# Editing an antibody Fv against prebacteriocin

The target was a prebacteriocin from Lactobacillales.

Target sequence: MKTRDEKVKAMMDQISTAYSDPDVKKSADAKKILLDSAKELEKSEDVDLVSTRLCKKIATYCFSHPKEPLRALVVLHDQVKHYAVKYDTTALTAMLAGTVWF

Starting Fv, with heavy (HC) and light (LC) chains each numbered sequentially: VH: EVQLVQSGAEVKKPGSSVKVSCKASGYTGALQVISWVRQAPGQGLEWMGEILIKNGVAYYAQKFQGRVTITADESTSTAYMELSSLRSEDTAVYYCARLDLDDPLLAYWGQGTLVTVSS VL: NFMLTQPHSVSESPGKTVTISCTRSSGSIGSSPVQWYQQRPGSAPTTVIYRNDKRPSGVPDRFSGSIDSSSNSASLTISGLKTEDEADYYCQSDDISVNELVFGGGTKLTVL

Modelled complex:
């Protein structure tokens, strides 16, 4: 079981790994999502809220970029989703399995 | 206000190594990327590599792969560039710079560090 | 890998307008944002344009940037030239295929 400080550090490390990804570097929208989430996490240290918002932003990004859903963002989503107590992954999971309802 | 302050000029012999430091002062943001760029006398700018301070992940220009090592110390907001197996053509001013402008903070260049390689 | 080609030098009179070109050799100029840097003699470069057409705080609005897909190039335009604009100017973009930043060869601007 991780303390709050350990969870904040782990999540910040996961965000940083995604931010340095070569494909993420190509996308201004993806970089902004990660930068904003890192700033929110640094300021609030509220892992549950920030991971919930980050997962939603990643899902929105993937739906608006269906040909290029950036693997590094999908990996980050999977890493942080267990902190996001009220976040529903069903829509993103279906989209990534090749099923798109819109 | 952000400033990048580099270590002082160095004179080196061929075959040795040099390590230049670059300290960011002021608020630098959560995801700071520092690039290293050199300029030989009378020549243009040449990108050597970059590092994300937070996690130490570095990327190198292919030309320098194997000779350059870029590292970081998050606790001091300091990046380092070490160039090994120095040759006379490595004589240049070495700059650190924040070239990733997706952060609302403005781009900044360090003052430059002259490295002279002579026998 | 691609190159960014700039004219070696340009000159123009005070008060006039100069445009410095930056032509990408392969792949689209629009695939990565273009930055422009000014370097006065004996000084570190400073950023005058980022993300194609944006100015950092403190850079006069007489500096402007643009890209043109038909010529596969970026341009830095300086209107109302002042003698203090005499400097070397570099364009820069990203080569995503190899994760490298690419600089143009530089342009010496002389204000006559």
């Amino acid at each position: 079981m991780k303390t709050r400080d350990e969870k904040v550090k782990a999540m910040m490390d996961q965000i940083s790994t995604a931010y340095s990804d070569p494909d993420v570097k190509k996308s201004a929208d993806a970089k902004k999502i990660l930068l904003d989430s890192a700033k929110e996490l640094e300021k609030s240290e509220d892992v549950d809220l920030v991971s919930t918002r980050l997962c939603k932003k990643i899902a929105t990004y993937c739906f608006s970029h269906p040909k290029e859903p950036l693997r590094a963002l999908v990996v980050l989503h999977d890493q942080v989703k267990h902190y996001a107590v009220k976040y529903d992954t069903t829509a993103l999971t279906a989209m990534l399995a090749g099923t798109v309802w819109f | 206000e952000v400033q990048l302050v580099q270590s002082g000029a160095e004179v080196k012999k061929p075959g040795s190594s040099v390590k230049v430091s670059c300290k960011a002062s002021g608020y630098t943001g959560a995801l700071q990327v520092i690039s290293w760029v050199r300029q030989a006398p009378g020549q243009g700018l040449e990108w050597m590599g970059e590092i994300l301070i937070k996690n130490g992940v570095a990327y190198y220009a292919q030309k320098f792969q194997g000779r350059v090592t870029i590292t970081a110390d998050e606790s001091t907001s300091t990046a380092y560039m070490e160039l090994s197996s120095l040759r006379s053509e490595d004589t240049a001013v070495y700059y650190c710079a924040r070239l990733d402008l997706d952060d609302p903070l403005l781009a900044y260049w360090g003052q430059g560090t002259l490295v002279t390689v002579s026998s | 890998n691609f190159m960014l080609t700039q004219p070696h030098s340009v000159s123009e009179s005070p008060g006039k307008t100069v445009t410095i070109s930056c032509t990408r050799s392969s792949g689209s100029i629009g695939s990565s944002p273009v930055q422009w840097y000014q370097q006065r003699p004996g000084s570190a470069p400073t950023t005058v344009i980022y993300r194609n057409d944006k100015r950092p705080s403190g850079v006069p609005d007489r500096f402007s940037g643009s890209i043109d897909s038909s010529s596969n190039s970026a341009s830095l335009t300086i209107s109302g030239l002042k003698t203090e604009d005499e400097a070397d100017y570099y364009c820069q973009s990203d080569d995503i295929s190899v994760n490298e930043l690419v600089f143009g060869g530089g342009t010496k601007l002389t204000v006559l």

Every structure here, and every verdict on whether an edit helped, hurt or left binding alone, was computed rather than measured.

## HC Glu50→Trp

In the starting design, HC Glu50 in CDR-H2 formed a salt bridge with the target's Lys25. Replacing it with tryptophan was predicted to impair binding. The variant could not be placed reliably on the target, but a neutral indole cannot form a salt bridge, so the lost charge is a likely cause.

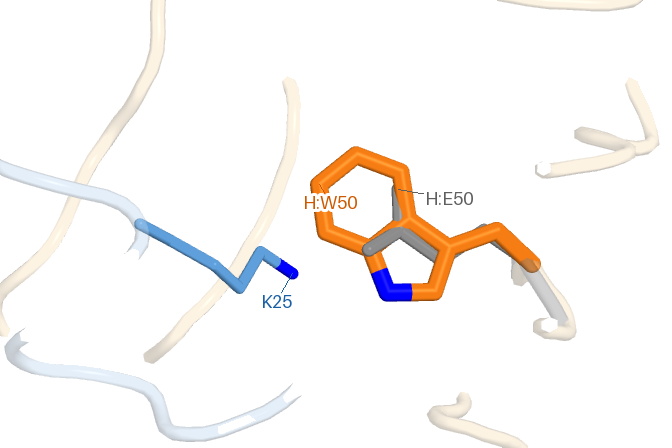
HC Glu50→Trp overlaid on the earlier pose near target Lys25, with the old side chain gray, the new one orange and the target blue. Throughout, dashed lines are the polar contacts of just the one model drawn; a bond that most other predictions lack is treated as absent in the text.

## HC Asp103→Tyr

HC Asp103, in CDR-H3, only grazed the target's Lys39. With tyrosine there, the variant ranked lower than the start. Its binding geometry was uncertain, though one possibility is that even a loosely placed carboxylate had offered useful attraction to the lysine.

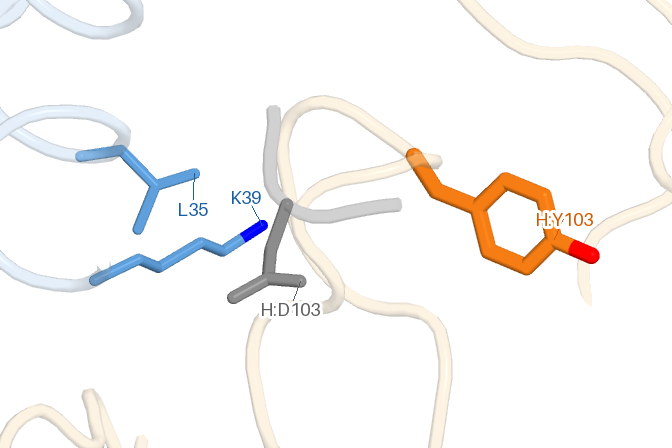
HC Asp103→Tyr overlaid on the earlier pose, with target Leu35 and Lys39.

## HC Asn55→Ile

HC Asn55 in CDR-H2 rested against the target's Ser16 and hydrogen-bonded to its backbone. Isoleucine was computed to be unfavorable, and no dependable pose emerged. Its branched hydrocarbon side chain cannot donate a hydrogen bond, which may account for the loss.

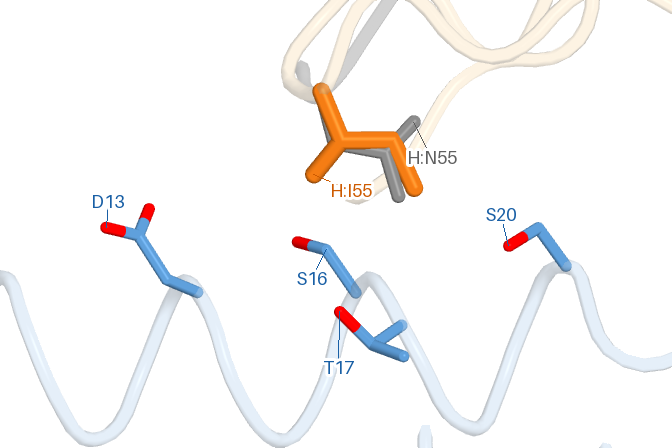
HC Asn55→Ile overlaid on the earlier pose, with target Asp13, Ser16, Thr17 and Ser20.

## HC Glu50→Tyr

This variant put tyrosine in place of HC Glu50, the partner of target Lys25. Predicted affinity was lower, so the start remained the running best. The complex was again poorly defined. Since both aromatic replacements removed the negative charge and added bulk, either change could have been responsible.

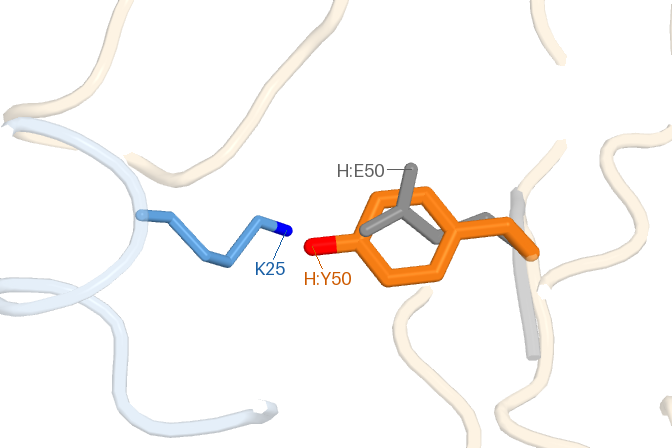
HC Glu50→Tyr overlaid on the earlier pose, with target Lys25.

## HC Lys54→Arg

HC Lys54, in CDR-H2, lay against Met12 and Ser16 on a target helix. Arginine was predicted to improve binding greatly, and this variant became the running best.

Arginine kept both contacts and added a salt bridge to target Asp13 and a hydrogen bond to the backbone of target Lys9, although it also came near that lysine's positive charge. Because the edit preserved charge, the gain probably came from geometry: the guanidinium group reaches farther than lysine's amine and is well shaped to pair with a carboxylate.

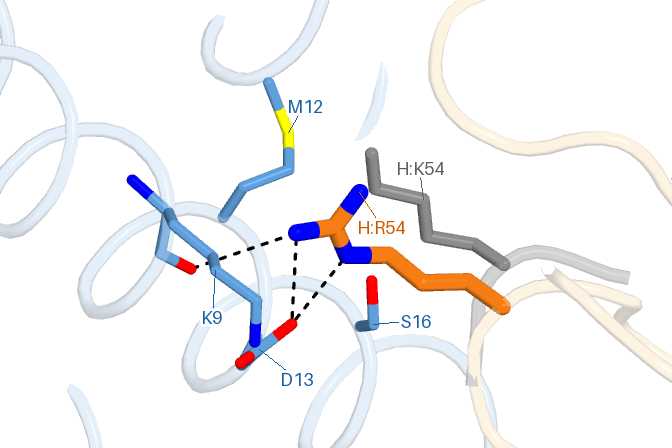
HC Lys54→Arg with target Lys9, Met12, Asp13 and Ser16.

## HC Ala30→His

In CDR-H1, the methyl group of HC Ala30 sat against the target's Ala38. The histidine variant ranked lower than the running best. The ring touched target Met12 and Glu42 instead, while HC Arg54 gained a hydrogen bond to target Ser16. These contacts do not readily explain the drop, although a small side chain may simply fit better beside the helix.

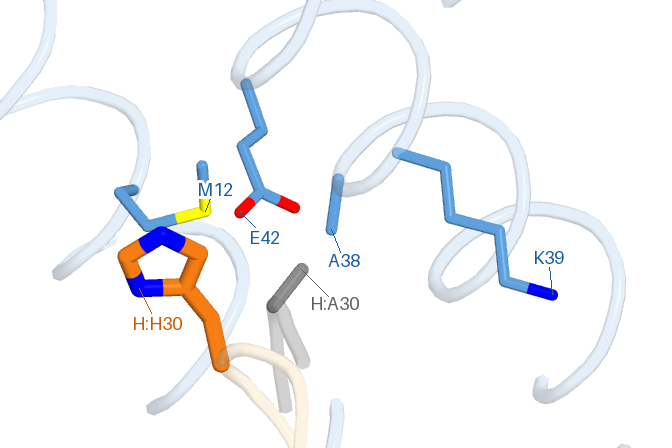
HC Ala30→His with target Met12, Ala38, Lys39 and Glu42.

## HC Val33→Ile

HC Val33 in CDR-H1 made only glancing contact with the target's Tyr19. Lengthening it to isoleucine left predicted affinity about the same, and the edit was not kept. Isoleucine packed against the tyrosine, but HC Ala30 lost its contact with target Ala38, so the two effects may have offset each other.

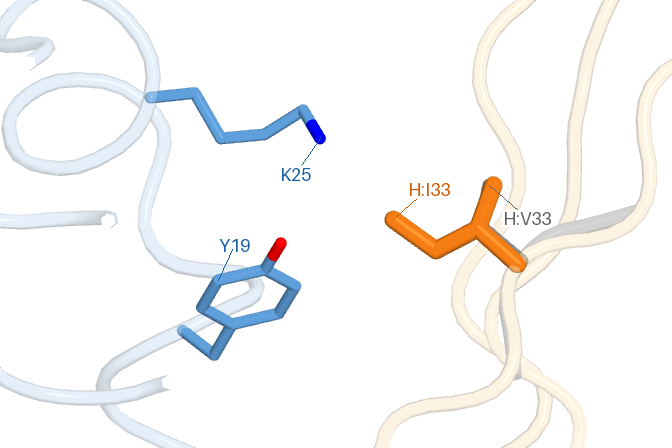
HC Val33→Ile with target Tyr19 and Lys25.

## HC Ile34→Phe

The neighboring HC Ile34 had no consistent contact with the target. Phenylalanine was computed to be roughly neutral, and the running best stood. The ring found no lasting partner on the target either, which probably explains the indifference. Elsewhere, HC Ala30 picked up a contact with target Lys39, to no evident benefit.

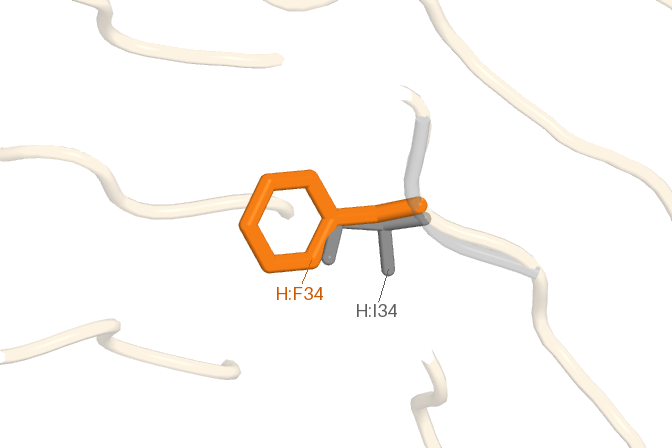
HC Ile34→Phe, with no target residue near enough to draw.

## HC Arg54→Pro

HC Arg54 engaged the target's Lys9 backbone, Met12, Asp13 and Ser16. With proline in its place, predicted affinity was far lower. No trustworthy pose was found, but proline has neither the reach nor the charge for the Asp13 salt bridge. Its ring also restricts the backbone and might have distorted CDR-H2.

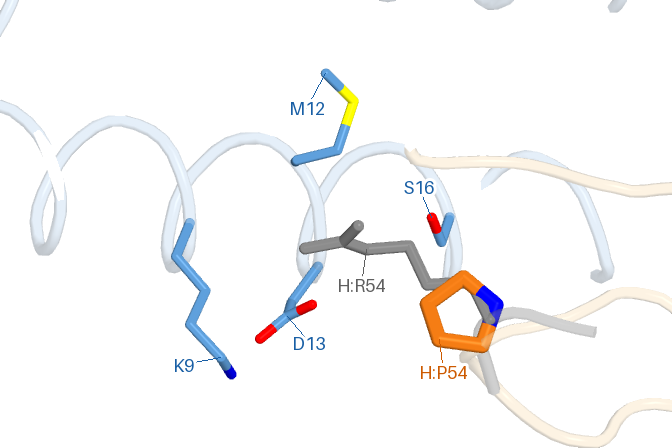
HC Arg54→Pro overlaid on the earlier pose, with target Lys9, Met12, Asp13 and Ser16.

## HC Arg54→Ser

Here serine replaced the same arginine, which spanned the target helix from Lys9 to Ser16. The edit was predicted to impair binding, so arginine stayed.

Serine hydrogen-bonded to target Ser16, but the contacts with Lys9, Met12 and Asp13 disappeared. HC Tyr27 also lost touch with target Glu42, and HC Ala30 with target Ala38. A short polar side chain apparently could not make up for the missing salt bridge and packing.

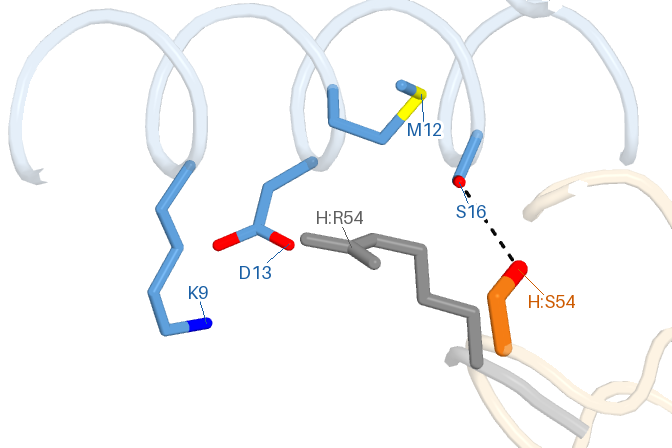
HC Arg54→Ser with target Lys9, Met12, Asp13 and Ser16.

## HC Tyr59→Phe

HC Tyr59 in CDR-H2 hydrogen-bonded to the backbone of target Ser20 and leaned on target Pro22 and Lys25. Phenylalanine, which lacks only the hydroxyl, ranked about level with the running best and was not carried forward. The hydrogen bond vanished while the packing survived, suggesting that the ring mattered more. An interfacial hydrogen bond can be worth little when water serves its partners equally well.

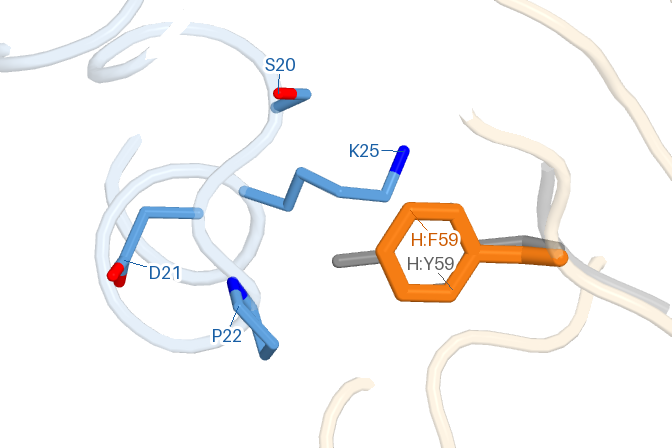
HC Tyr59→Phe with target Ser20, Asp21, Pro22 and Lys25.

## HC Pro104→Glu

HC Pro104 in CDR-H3 made no sustained contact with the target. Glutamate was computed to be favorable, and it joined HC Arg54 in the running best.

The new side chain only brushed target Lys39, and HC Ala30 lost its contact with target Ala38, so direct packing hardly explains the gain. Attraction between the carboxylate and the lysine is a plausible reason. Removing proline may also have let the loop settle differently.

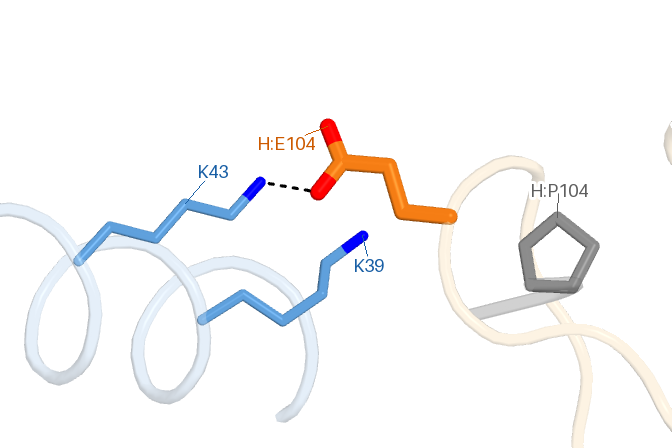
HC Pro104→Glu with target Lys39 and Lys43, the earlier binder overlaid on the new pose.

## HC Arg54→Lys

In the updated running best, HC Arg54 lay against target Met12 and paired with Asp13, close to the like charge of Lys9. Returning to lysine made the design rank far lower. The variant had no well-defined pose, but the result agreed with the earlier comparison: positive charge alone seemed insufficient without arginine's reach and shape.

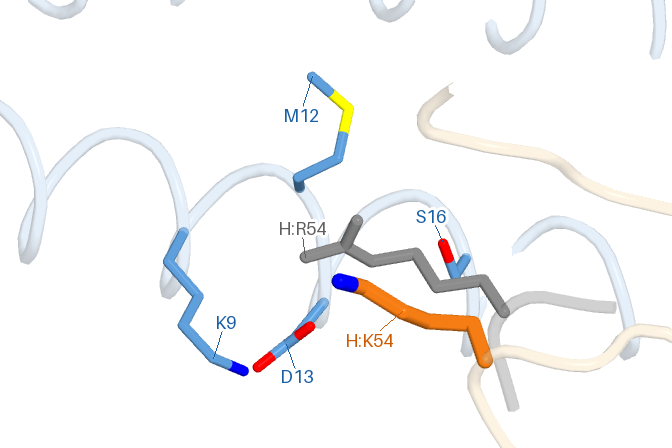
HC Arg54→Lys with target Lys9, Met12, Asp13 and Ser16.

## HC Asn55→His

HC Asn55 now hydrogen-bonded to both target Ser20 and the backbone of target Ser16. Histidine was predicted to impair binding severely, and asparagine was retained. How this variant would sit on the target was unclear. Since neither polar histidine nor nonpolar isoleucine could stand in, the site probably depended on the size and bonding geometry of the small amide.

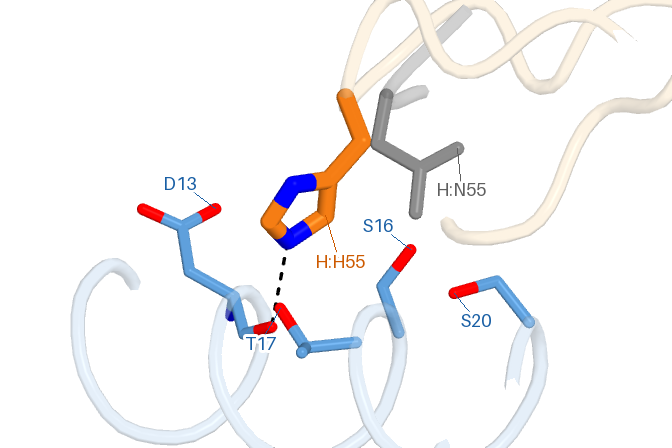
HC Asn55→His with target Asp13, Ser16, Thr17 and Ser20.

## LC Asn99→Leu

LC Asn99, in CDR-L3, lightly touched the target's Pro22 and Lys26. Predicted affinity was higher with leucine, and the edit was kept.

Leucine settled against target Pro22, Lys25 and Lys26. A proline ring and the hydrocarbon stems of lysines offer a nonpolar surface, which likely suited leucine better than an amide. HC Asp102 also no longer sat near the like charge of target Asp36, which may have contributed.

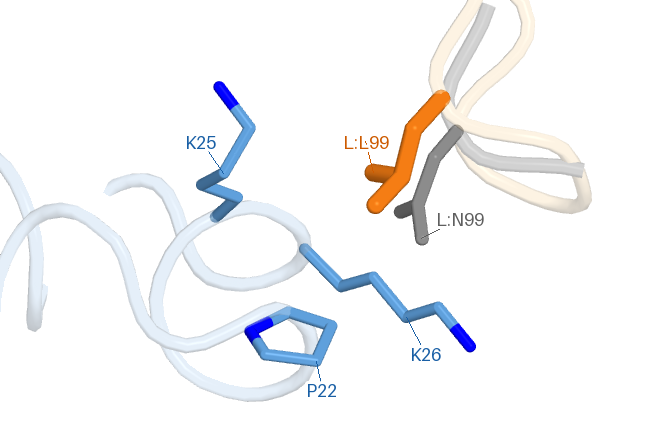
LC Asn99→Leu with target Pro22, Lys25 and Lys26.

## HC Lys54→Arg + HC Pro104→Glu + LC Asn99→Leu

The best design overall combined these three edits and ranked far higher than the start.

Its sequence: VH: EVQLVQSGAEVKKPGSSVKVSCKASGYTGALQVISWVRQAPGQGLEWMGEILIRNGVAYYAQKFQGRVTITADESTSTAYMELSSLRSEDTAVYYCARLDLDDELLAYWGQGTLVTVSS VL: NFMLTQPHSVSESPGKTVTISCTRSSGSIGSSPVQWYQQRPGSAPTTVIYRNDKRPSGVPDRFSGSIDSSSNSASLTISGLKTEDEADYYCQSDDISVLELVFGGGTKLTVL

In its confidently predicted interface, HC Glu104 and HC Asp102 both formed salt bridges with target Lys39, whereas HC Asp102 had initially paired with target Lys31. HC Ala30 rested against target Met12 and Ala38.

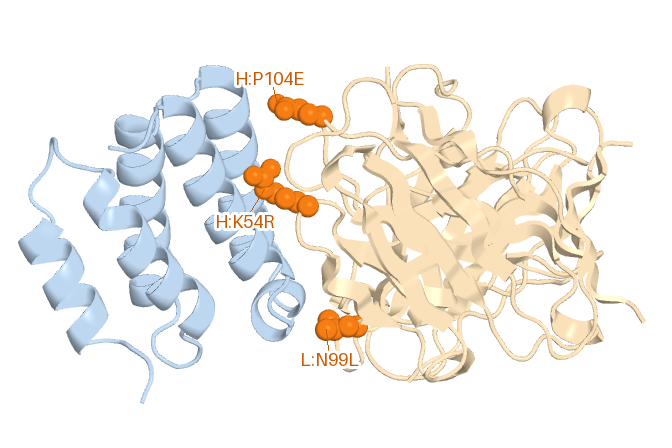
The whole final complex, with the target pale blue, the binder pale orange and side chains that differ from the start as orange spheres.

## What this target wants from a binder

The predictions favored arginine at HC 54, reaching target Asp13 while lying across Met12 and Ser16, and asparagine at HC 55, hydrogen-bonding to the same helix. They also favored acidic side chains facing target lysines, with HC Glu50 at Lys25 and an acidic CDR-H3, including HC Asp103 and Glu104, near Lys39.

Nonpolar packing completed the modelled interface. Leucine was preferred to asparagine at LC 99, and either tyrosine or phenylalanine served at HC 59. HC Leu31 lay against target Ser16, Tyr19, Leu35 and Ala38, with HC Leu52 on Ser16 and HC Val57 on Ser20, though these binder positions were never varied.

The predictions argued against tryptophan or tyrosine at HC 50, tyrosine at HC 103 and histidine at HC 30. Above all, they favored keeping HC Arg54 and Asn55, where every alternative tried ranked lower.